Q: A histidine sits on a helix of the target, the CHAD domain-containing protein from Ignisphaera, with leucines and glutamates nearby. How does the starting nanobody meet it?

Target: MIEQVNEVIKKLELAVNRHSMRVKQCKKALREYRRGAATDEDVRNSIAKLLRASKAIRKLLEQLNEYSHFDALDGEASERLHLLAFFISEVSVNEELELWHNILTDSNTIIGVEDLHAQLEHLEQLRQLAHKLFDKTKR

Starting nanobody: EVQLVESGGGLVQTGDSLRLSCAASGSTERALLMAWFRQAPGKQRELVARVLIVGYPLYADFAKVRFTISRDTAKQTVYLQMSSLRPEDTAVYYCAVKVGNTRYWGQGTQVTVSS

Structure prediction before any mutation:
């Protein structure tokens, strides 16, 4: 049980790092697209990877929020999770929101996102799951 | 179909504050973003501020310090709080909402700032 939670924390840390990388890759692909150096498929692929990374974080937060024995974690692991939850809600979510903000402002057709409204709501739910986890680990 | 009604404009003096309101009605449940634009005489319409339906406002450089965009989600209403108004802020202010790929516009409200 504790070993499974520690494994999920490690997976969450990797997923958060991957998500940050995918946001940067999307920004690069869109810049290259605007200057004619990238294709629709390049943008679509980068966005698909971002959406998967965003979903992966949510799934891991849902798993972690189902655990009831956070007080059994060692102090280092609990603090890592606490800081990671804060990073997700204050950095990861906002970085992705900023990306969508800029895409919507530029009036370009959004490539690779079938339902952007659902994606924005997903990000708000991601923030709420992270806040909930943050509260559970602040001891 | 979406209807937008702006209000709160008027004639004010340099240094005054003014709060604009924009009420959205119709098929707005799938809205993505709400925004304020302005158009001064002889100039092109320019973005003032925008906010995603889930929050997270962004501002044009000239608005960052003096203007605040906010939302009342219960009333489908977006606001623009303008402070320290200057004569160069004189313009027609337009509300906009983006639903899917479609942008809807209000009729505009006049703001005039005198010396």
């Amino acid at each position: 049980m504790i070993e499974q939670v520690n494994e999920v924390i490690k997976k969450l840390e990797l997923a958060v790092n991957r998500h940050s990388m995918r946001v940067k890759q999307c920004k690069k692909a869109l810049r290259e697209y605007r200057r004619g150096a990238a294709t629709d498929e390049d943008v679509r692929n980068s966005i698909a990877k971002l959406l998967r990374a965003s979903k992966a974080i949510r799934k891991l937060l849902e798993q972690l929020n189902e655990y009831s024995h956070f007080d059994a974690l060692d102090g280092e692991a609990s603090e890592r999770l606490h800081l990671l939850a804060f990073f997700i809600s204050e950095v990861s979510v906002n970085e992705e929101l900023e990306l969508w903000h800029n895409i919507l402002t530029d009036s370009n057709t959004i490539i690779g996102v079938e339902d952007l409204h659902a994606q924005l709501e997903h990000l708000e739910q991601l923030r709420q799951l992270a806040h909930k986890l943050f509260d559970k680990t602040k001891r | 179909e979406v209807q937008l009604v702006e209000s709160g404009g008027g004639l004010v003096q340099t240094g005054d504050s003014l709060r604009l309101s924009c009420a959205a009605s119709g098929s707005t449940e799938r809205a993505l973003l709400m925004a304020w634009f302005r158009q001064a005489p002889g100039k092109q319409r320019e973005l003032v501020a925008r906010v995603l339906i889930v929050g997270y406002p962004l501002y044009a450089d000239f608005a960052k310090v003096r203007f605040t965009i906010s939302r009342d989600t219960a009333k489908q209403t977006v606001y623009l709080q303008m402070s320290s108004l200057r004569p160069e802020d004189t313009a027609v202010y337009y509300c906009a909402v983006k639903v899917g790929n479609t942008r809807y516009w209000g009729q505009g409200t006049q703001v005039t700032v005198s010396s």

A: All structures and outcomes here are a model's predictions, and none comes from an experiment. Numbering each chain sequentially, without an antibody scheme, that histidine is His101. The binder's CDR2 loop surrounds it with Arg50, Leu52, Tyr56 and Leu58. In CDR1, Leu32 and Leu33 rest against target Leu104, and Arg30 forms a salt bridge with target Asp115.

Q: What happens with R50L, where the binder's arginine hydrogen-bonds to target His101 and Thr105?

A: The design is far less likely to bind, by the model, and has no reliable pose. Leucine's side chain cannot make those hydrogen bonds, which may be why. The starting nanobody remains the parent sequence, the best design so far.

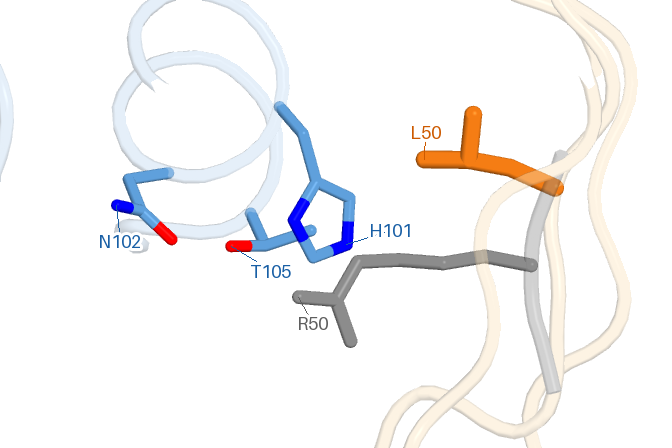
R50L beside target His101, Asn102 and Thr105, with the old side chain gray, the new one orange and target residues blue. These views use one predicted model apiece and draw its polar contacts as dashes; the text goes by what most predictions agree on, which may be fewer bonds.

Q: Binder Leu58 lies against target His101. What does L58N do?

A: It is predicted to bind far better and becomes the parent sequence. Asn58 keeps the histidine contact and hydrogen-bonds to target Glu98, which also gains a salt bridge from binder Arg50. A small amide probably suits this acidic neighbor better than a hydrocarbon does.

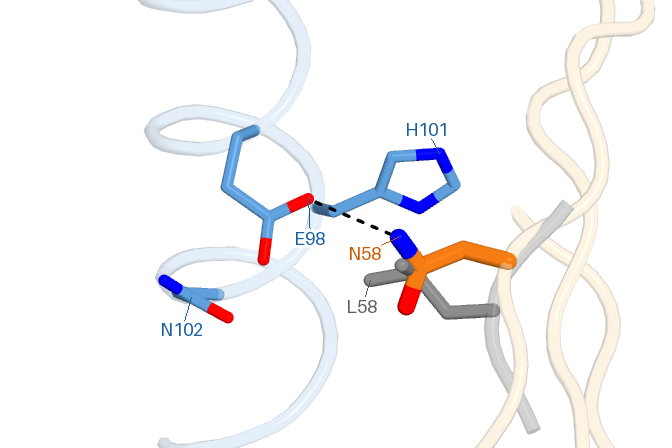
L58N with target Glu98, His101 and Asn102.

Q: And E29K, reversing the charge of a CDR1 glutamate that only grazes target His117?

A: Predicted binding is about the same, so the mutation is not kept. Lysine grazes that histidine too, suggesting that charge matters little at this edge.

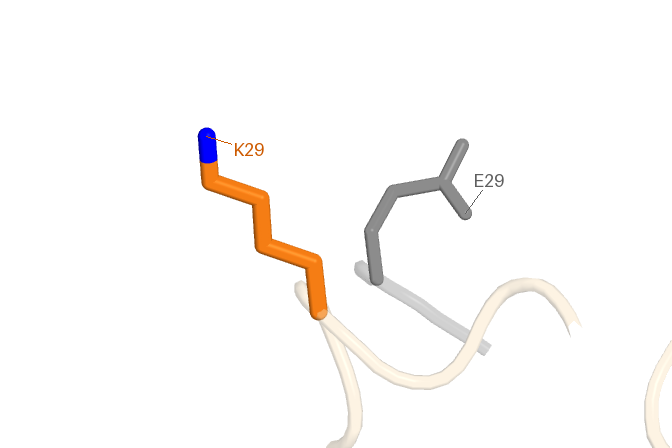
E29K, with no target residue near enough to draw.

Q: What about A31Q with Y56A? Binder Ala31 brushes target His117, while Tyr56 lies across target Asn94, Leu97 and His101, its backbone hydrogen-bonding to the last.

A: This design is more likely to bind, by the model, and both mutations carry forward. Gln31 still just brushes His117 and Ala56 scarcely reaches His101, but binder Ile53 settles against target His117 and Leu120. That may offset losing the ring, though neither mutation can be credited alone.

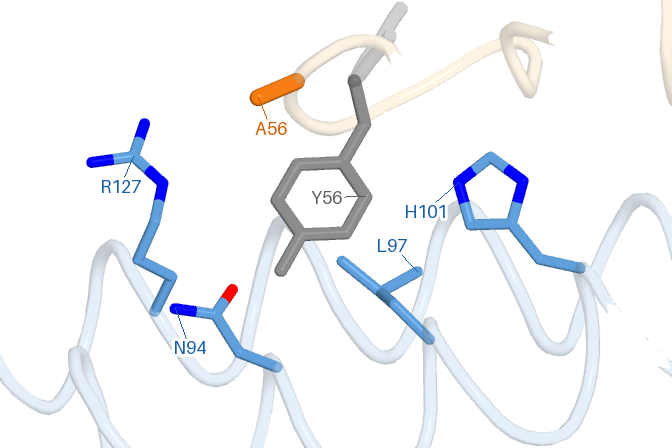
Y56A with target Asn94, Leu97, His101 and Arg127.

Q: How do E29K, A56Y and K98R fare together? Binder Glu29 and Ala56 hardly touch the target, while Lys98 in CDR3 leans on target Leu104 and hydrogen-bonds to the backbone of Ser107 and Asn108.

A: The combination is predicted to bind better and is the new parent sequence. Arg98 hydrogen-bonds to the target backbone at Leu104, Ser107 and Asn108. Tyr56 recovers its contacts and also meets target Glu98, while binder Ile53 loses its packing. Arginine's broad guanidinium group plausibly suits a cluster of backbone carbonyls, but its contribution is not isolated.

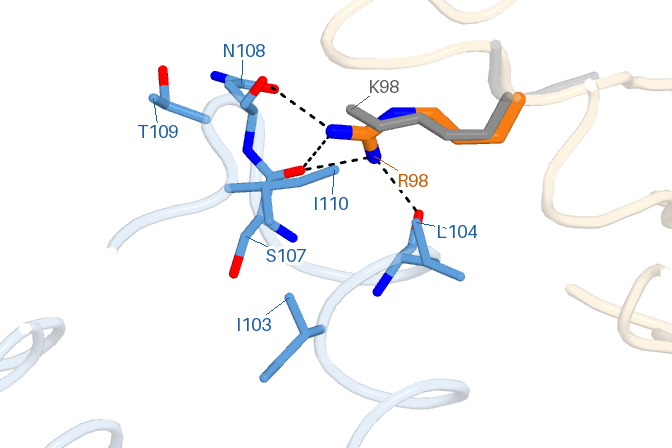
K98R with target Ile103, Leu104 and Ser107 through Ile110.

Q: Suppose R50L comes with R103Y. Binder Arg50 now pairs with target Glu98 and hydrogen-bonds to Asn102, Thr105 and the His101 backbone. Arg103, in CDR3, bonds to the backbone of target Leu104 and Thr105.

A: By the model, binding is far less likely, and the parent sequence stays. No dependable pose emerges. Losing both arginines' polar contacts is a likely cause, and R50L is already damaging alone in the starting nanobody.

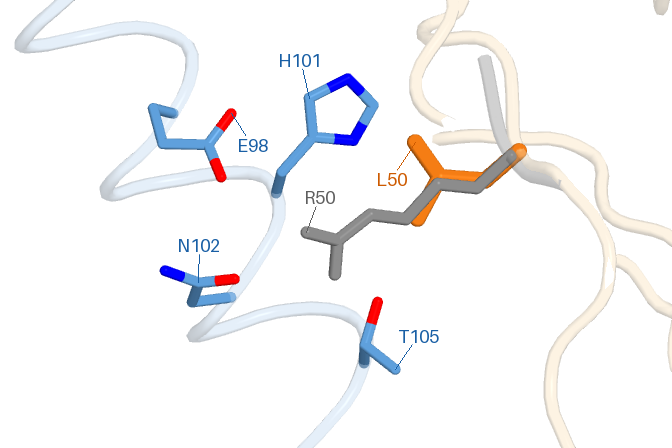
R50L, with the variant laid onto the earlier design's pose, near target Glu98, His101, Asn102 and Thr105.

Q: Binder Asn58 hydrogen-bonds to target Glu98 and touches His101. What comes of N58Y?

A: It is predicted to bind far worse and is dropped. Tyrosine only skims the histidine, and Glu98 loses both that hydrogen bond and its salt bridge with binder Arg50. Since leucine also does worse here, the position seems to favor a compact polar group.

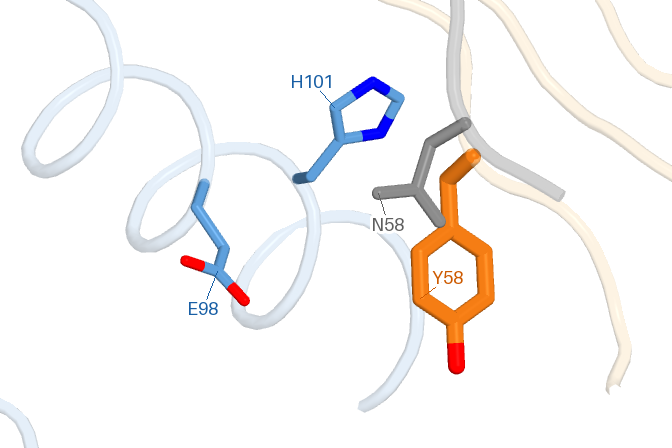
N58Y with target Glu98 and His101.

Q: What about V54A, in CDR2, where valine nestles against target Leu120, Glu121 and Glu124?

A: The design is less likely to bind, by the model, so valine stays. Alanine retains only a faint contact with Leu120. Binder Tyr56 gains a hydrogen bond to target Glu124 but loses packing against Asn94 and His101. Valine's branches probably fill space against the helix and help position the loop.

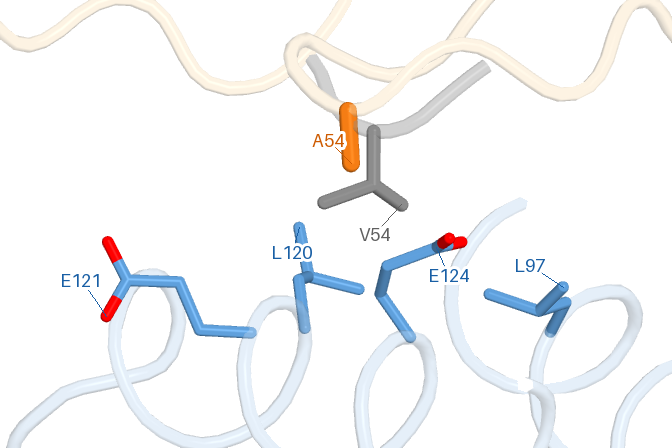
V54A with target Leu97, Leu120, Glu121 and Glu124.

Q: And L33I with R98F? Binder Leu33 touches target Leu104, and Arg98 bonds to the backbone there and at Ser107 and Asn108.

A: Predicted binding is far worse, and neither is kept. Ile33 contacts target His101 and Leu104, and Phe98 lies on Leu104 and Thr105, but its ring cannot donate arginine's hydrogen bonds. Binder Arg30 also loses its salt bridge. The added packing apparently fails to replace polar contacts, though the two mutations' effects cannot be separated.

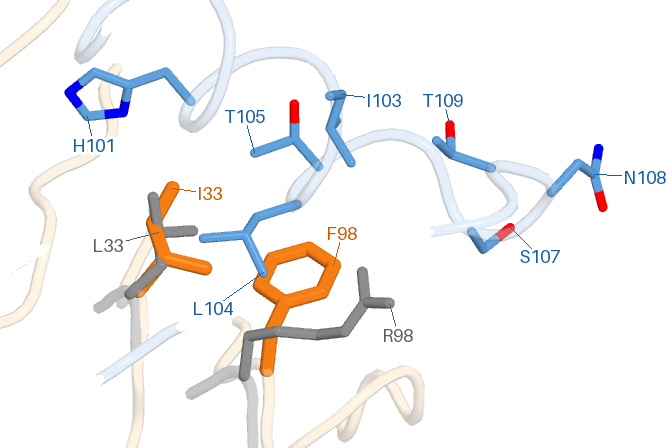
R98F and L33I with target residues including His101, Leu104, Thr105, Ser107 and Asn108.

Q: Leu32 in CDR1 sits among target Leu104, Leu116 and His117. How does L32W do?

A: The model makes it far less likely to bind, so leucine remains. Tryptophan touches both target leucines but loses His117, and binder Arg30 loses its Asp115 salt bridge and its His117 packing. The bulky ring may push CDR1 out of place.

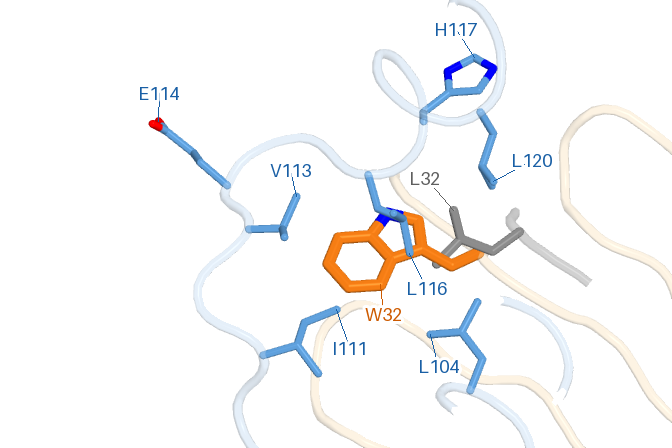
L32W with target residues including Leu104, Glu114, Leu116 and His117.

Q: What does R103D do, given that this binder arginine hydrogen-bonds to the backbone of target Leu104 and Thr105?

A: It is predicted to bind far worse and is set aside. Aspartate finds no lasting contact, and binder Arg30 and Arg50 both lose their salt bridges. A short carboxylate cannot donate hydrogen bonds to backbone carbonyls, and the disturbance seems to spread across the interface.

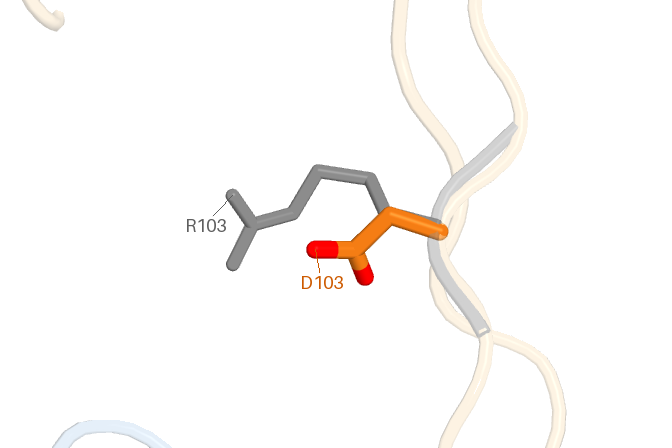
R103D, with the old binder laid onto the new pose and no target residue near enough to draw.

Q: How about R50T, L52I and R103L together? The binder's arginines bond along the target helix between Glu98 and Thr105, and Leu52 contacts target Leu97, His101 and Leu120.

A: This design is far less likely to bind, by the model, leaving the parent sequence unchanged. Its placement is too uncertain to read contacts from. Losing the arginines could account for that, so it says little about isoleucine at 52.

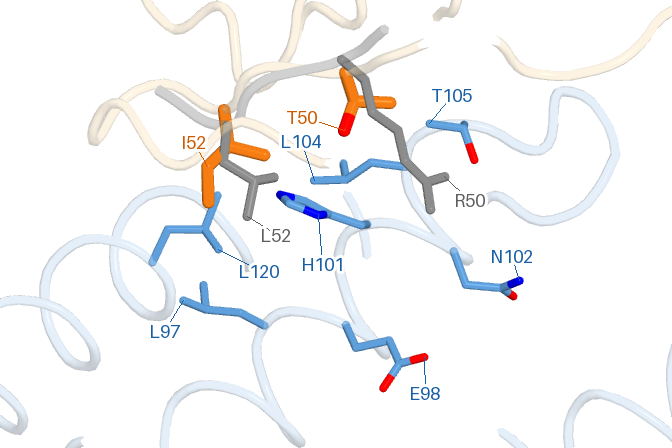
L52I and R50T with target residues including Leu97, Glu98, His101, Thr105 and Leu120.

Q: What of T28D with I53L? Binder Thr28 has no stable target contact, and Ile53 only skims target His117 and Leu120.

A: The pair is predicted to bind far worse and is not carried forward. Asp28 has no steady partner either, while Leu53 rests on His117. Binder Arg30 loses its salt bridge, and Arg98 and Arg103 lose some backbone bonding. Contacts at the mutated positions do not explain so large a drop.

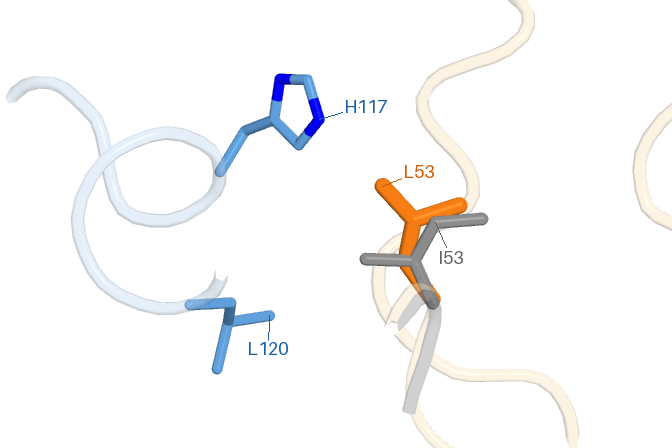
I53L with target His117 and Leu120.

Q: The binder's Asn101, in CDR3, touches target Thr109 and hydrogen-bonds to the Ile110 backbone. What follows from N101S?

A: Binding is less likely, by the model, so asparagine stays. Serine makes only glancing contact with target Asn108, Thr109 and Ile110. Although polar, it is probably too short to hold the bond to this loop.

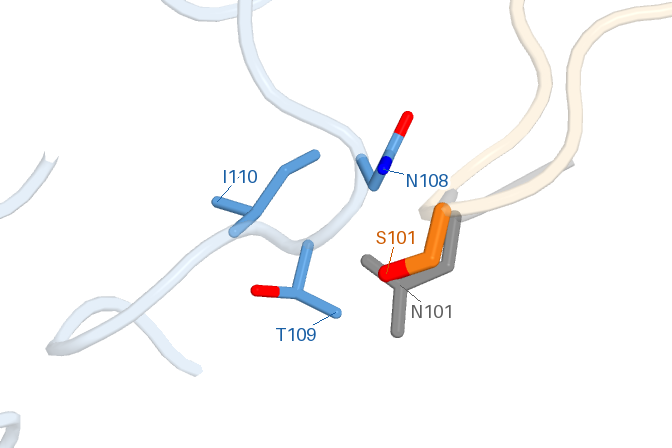
N101S with target Asn108, Thr109 and Ile110.

Q: And L32I with V54G? Binder Leu32 meets target Leu104, Leu116 and His117, and Val54 meets target Leu120, Glu121 and Glu124.

A: Together they are predicted to bind far worse, and the parent sequence stands. The model settles on no trustworthy pose. Glycine removes even more side chain than alanine, and isoleucine branches closer to the backbone than leucine, so both hydrophobic contacts may suffer.

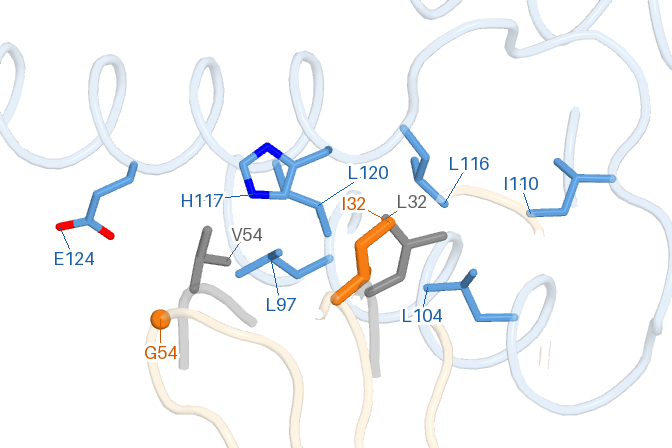
L32I and V54G with target residues including Leu104, Leu116, His117, Leu120 and Glu124.

Q: What happens with R50Q, where the binder's arginine engages target Glu98, His101, Asn102 and Thr105?

A: The design is far less likely to bind, by the model, and is not kept. Glutamine hydrogen-bonds to His101 and Thr105 but cannot form the salt bridge, and binder Asn58 loses its bond to Glu98 too. Taken with leucine's result, this suggests the position needs arginine's charge and reach.

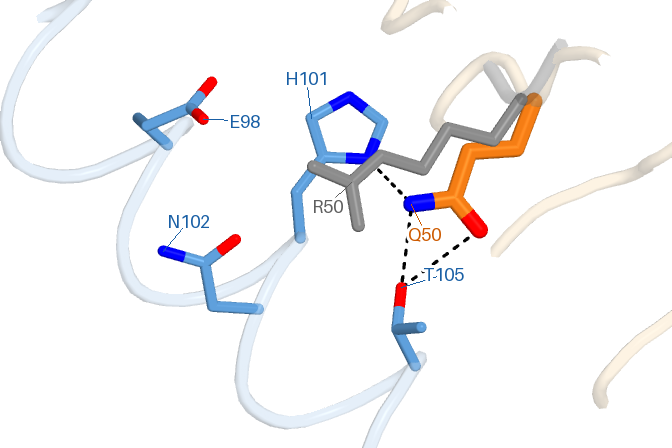
R50Q with target Glu98, His101, Asn102 and Thr105.

Q: Which design comes out best overall?

A: The one carrying E29K, A31Q, L58N and K98R, with tyrosine restored at 56. It is predicted to bind far better than the starting nanobody, with a confidently modelled interface.

Best design: EVQLVESGGGLVQTGDSLRLSCAASGSTKRQLLMAWFRQAPGKQRELVARVLIVGYPNYADFAKVRFTISRDTAKQTVYLQMSSLRPEDTAVYYCAVRVGNTRYWGQGTQVTVSS

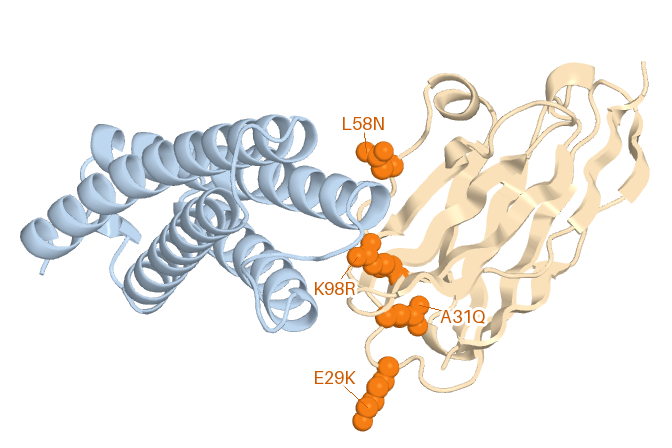
The whole final complex, with the target pale blue, the binder pale orange and side chains that differ from the start as orange spheres.

Q: So what does this target want from a binder?

A: The predictions favor polar partners around target Glu98 and His101: arginine at binder position 50 and asparagine at 58, where L58N is the only mutation to help on its own. They also favor hydrogen-bond donors that reach the target backbone from Leu104 to Ile110, supplied by binder Arg98, Asn101 and Arg103, plus Arg30 facing target Asp115.

Against the target's leucines, the favored design places moderately sized hydrophobic side chains: Leu32, Leu33, Leu52 and Val54. Binder Tyr56 makes broad contact, although a design improves without it. The predictions argue against replacing the interface arginines, putting large rings at 32 or 58, and shortening the side chains at 54 or 101.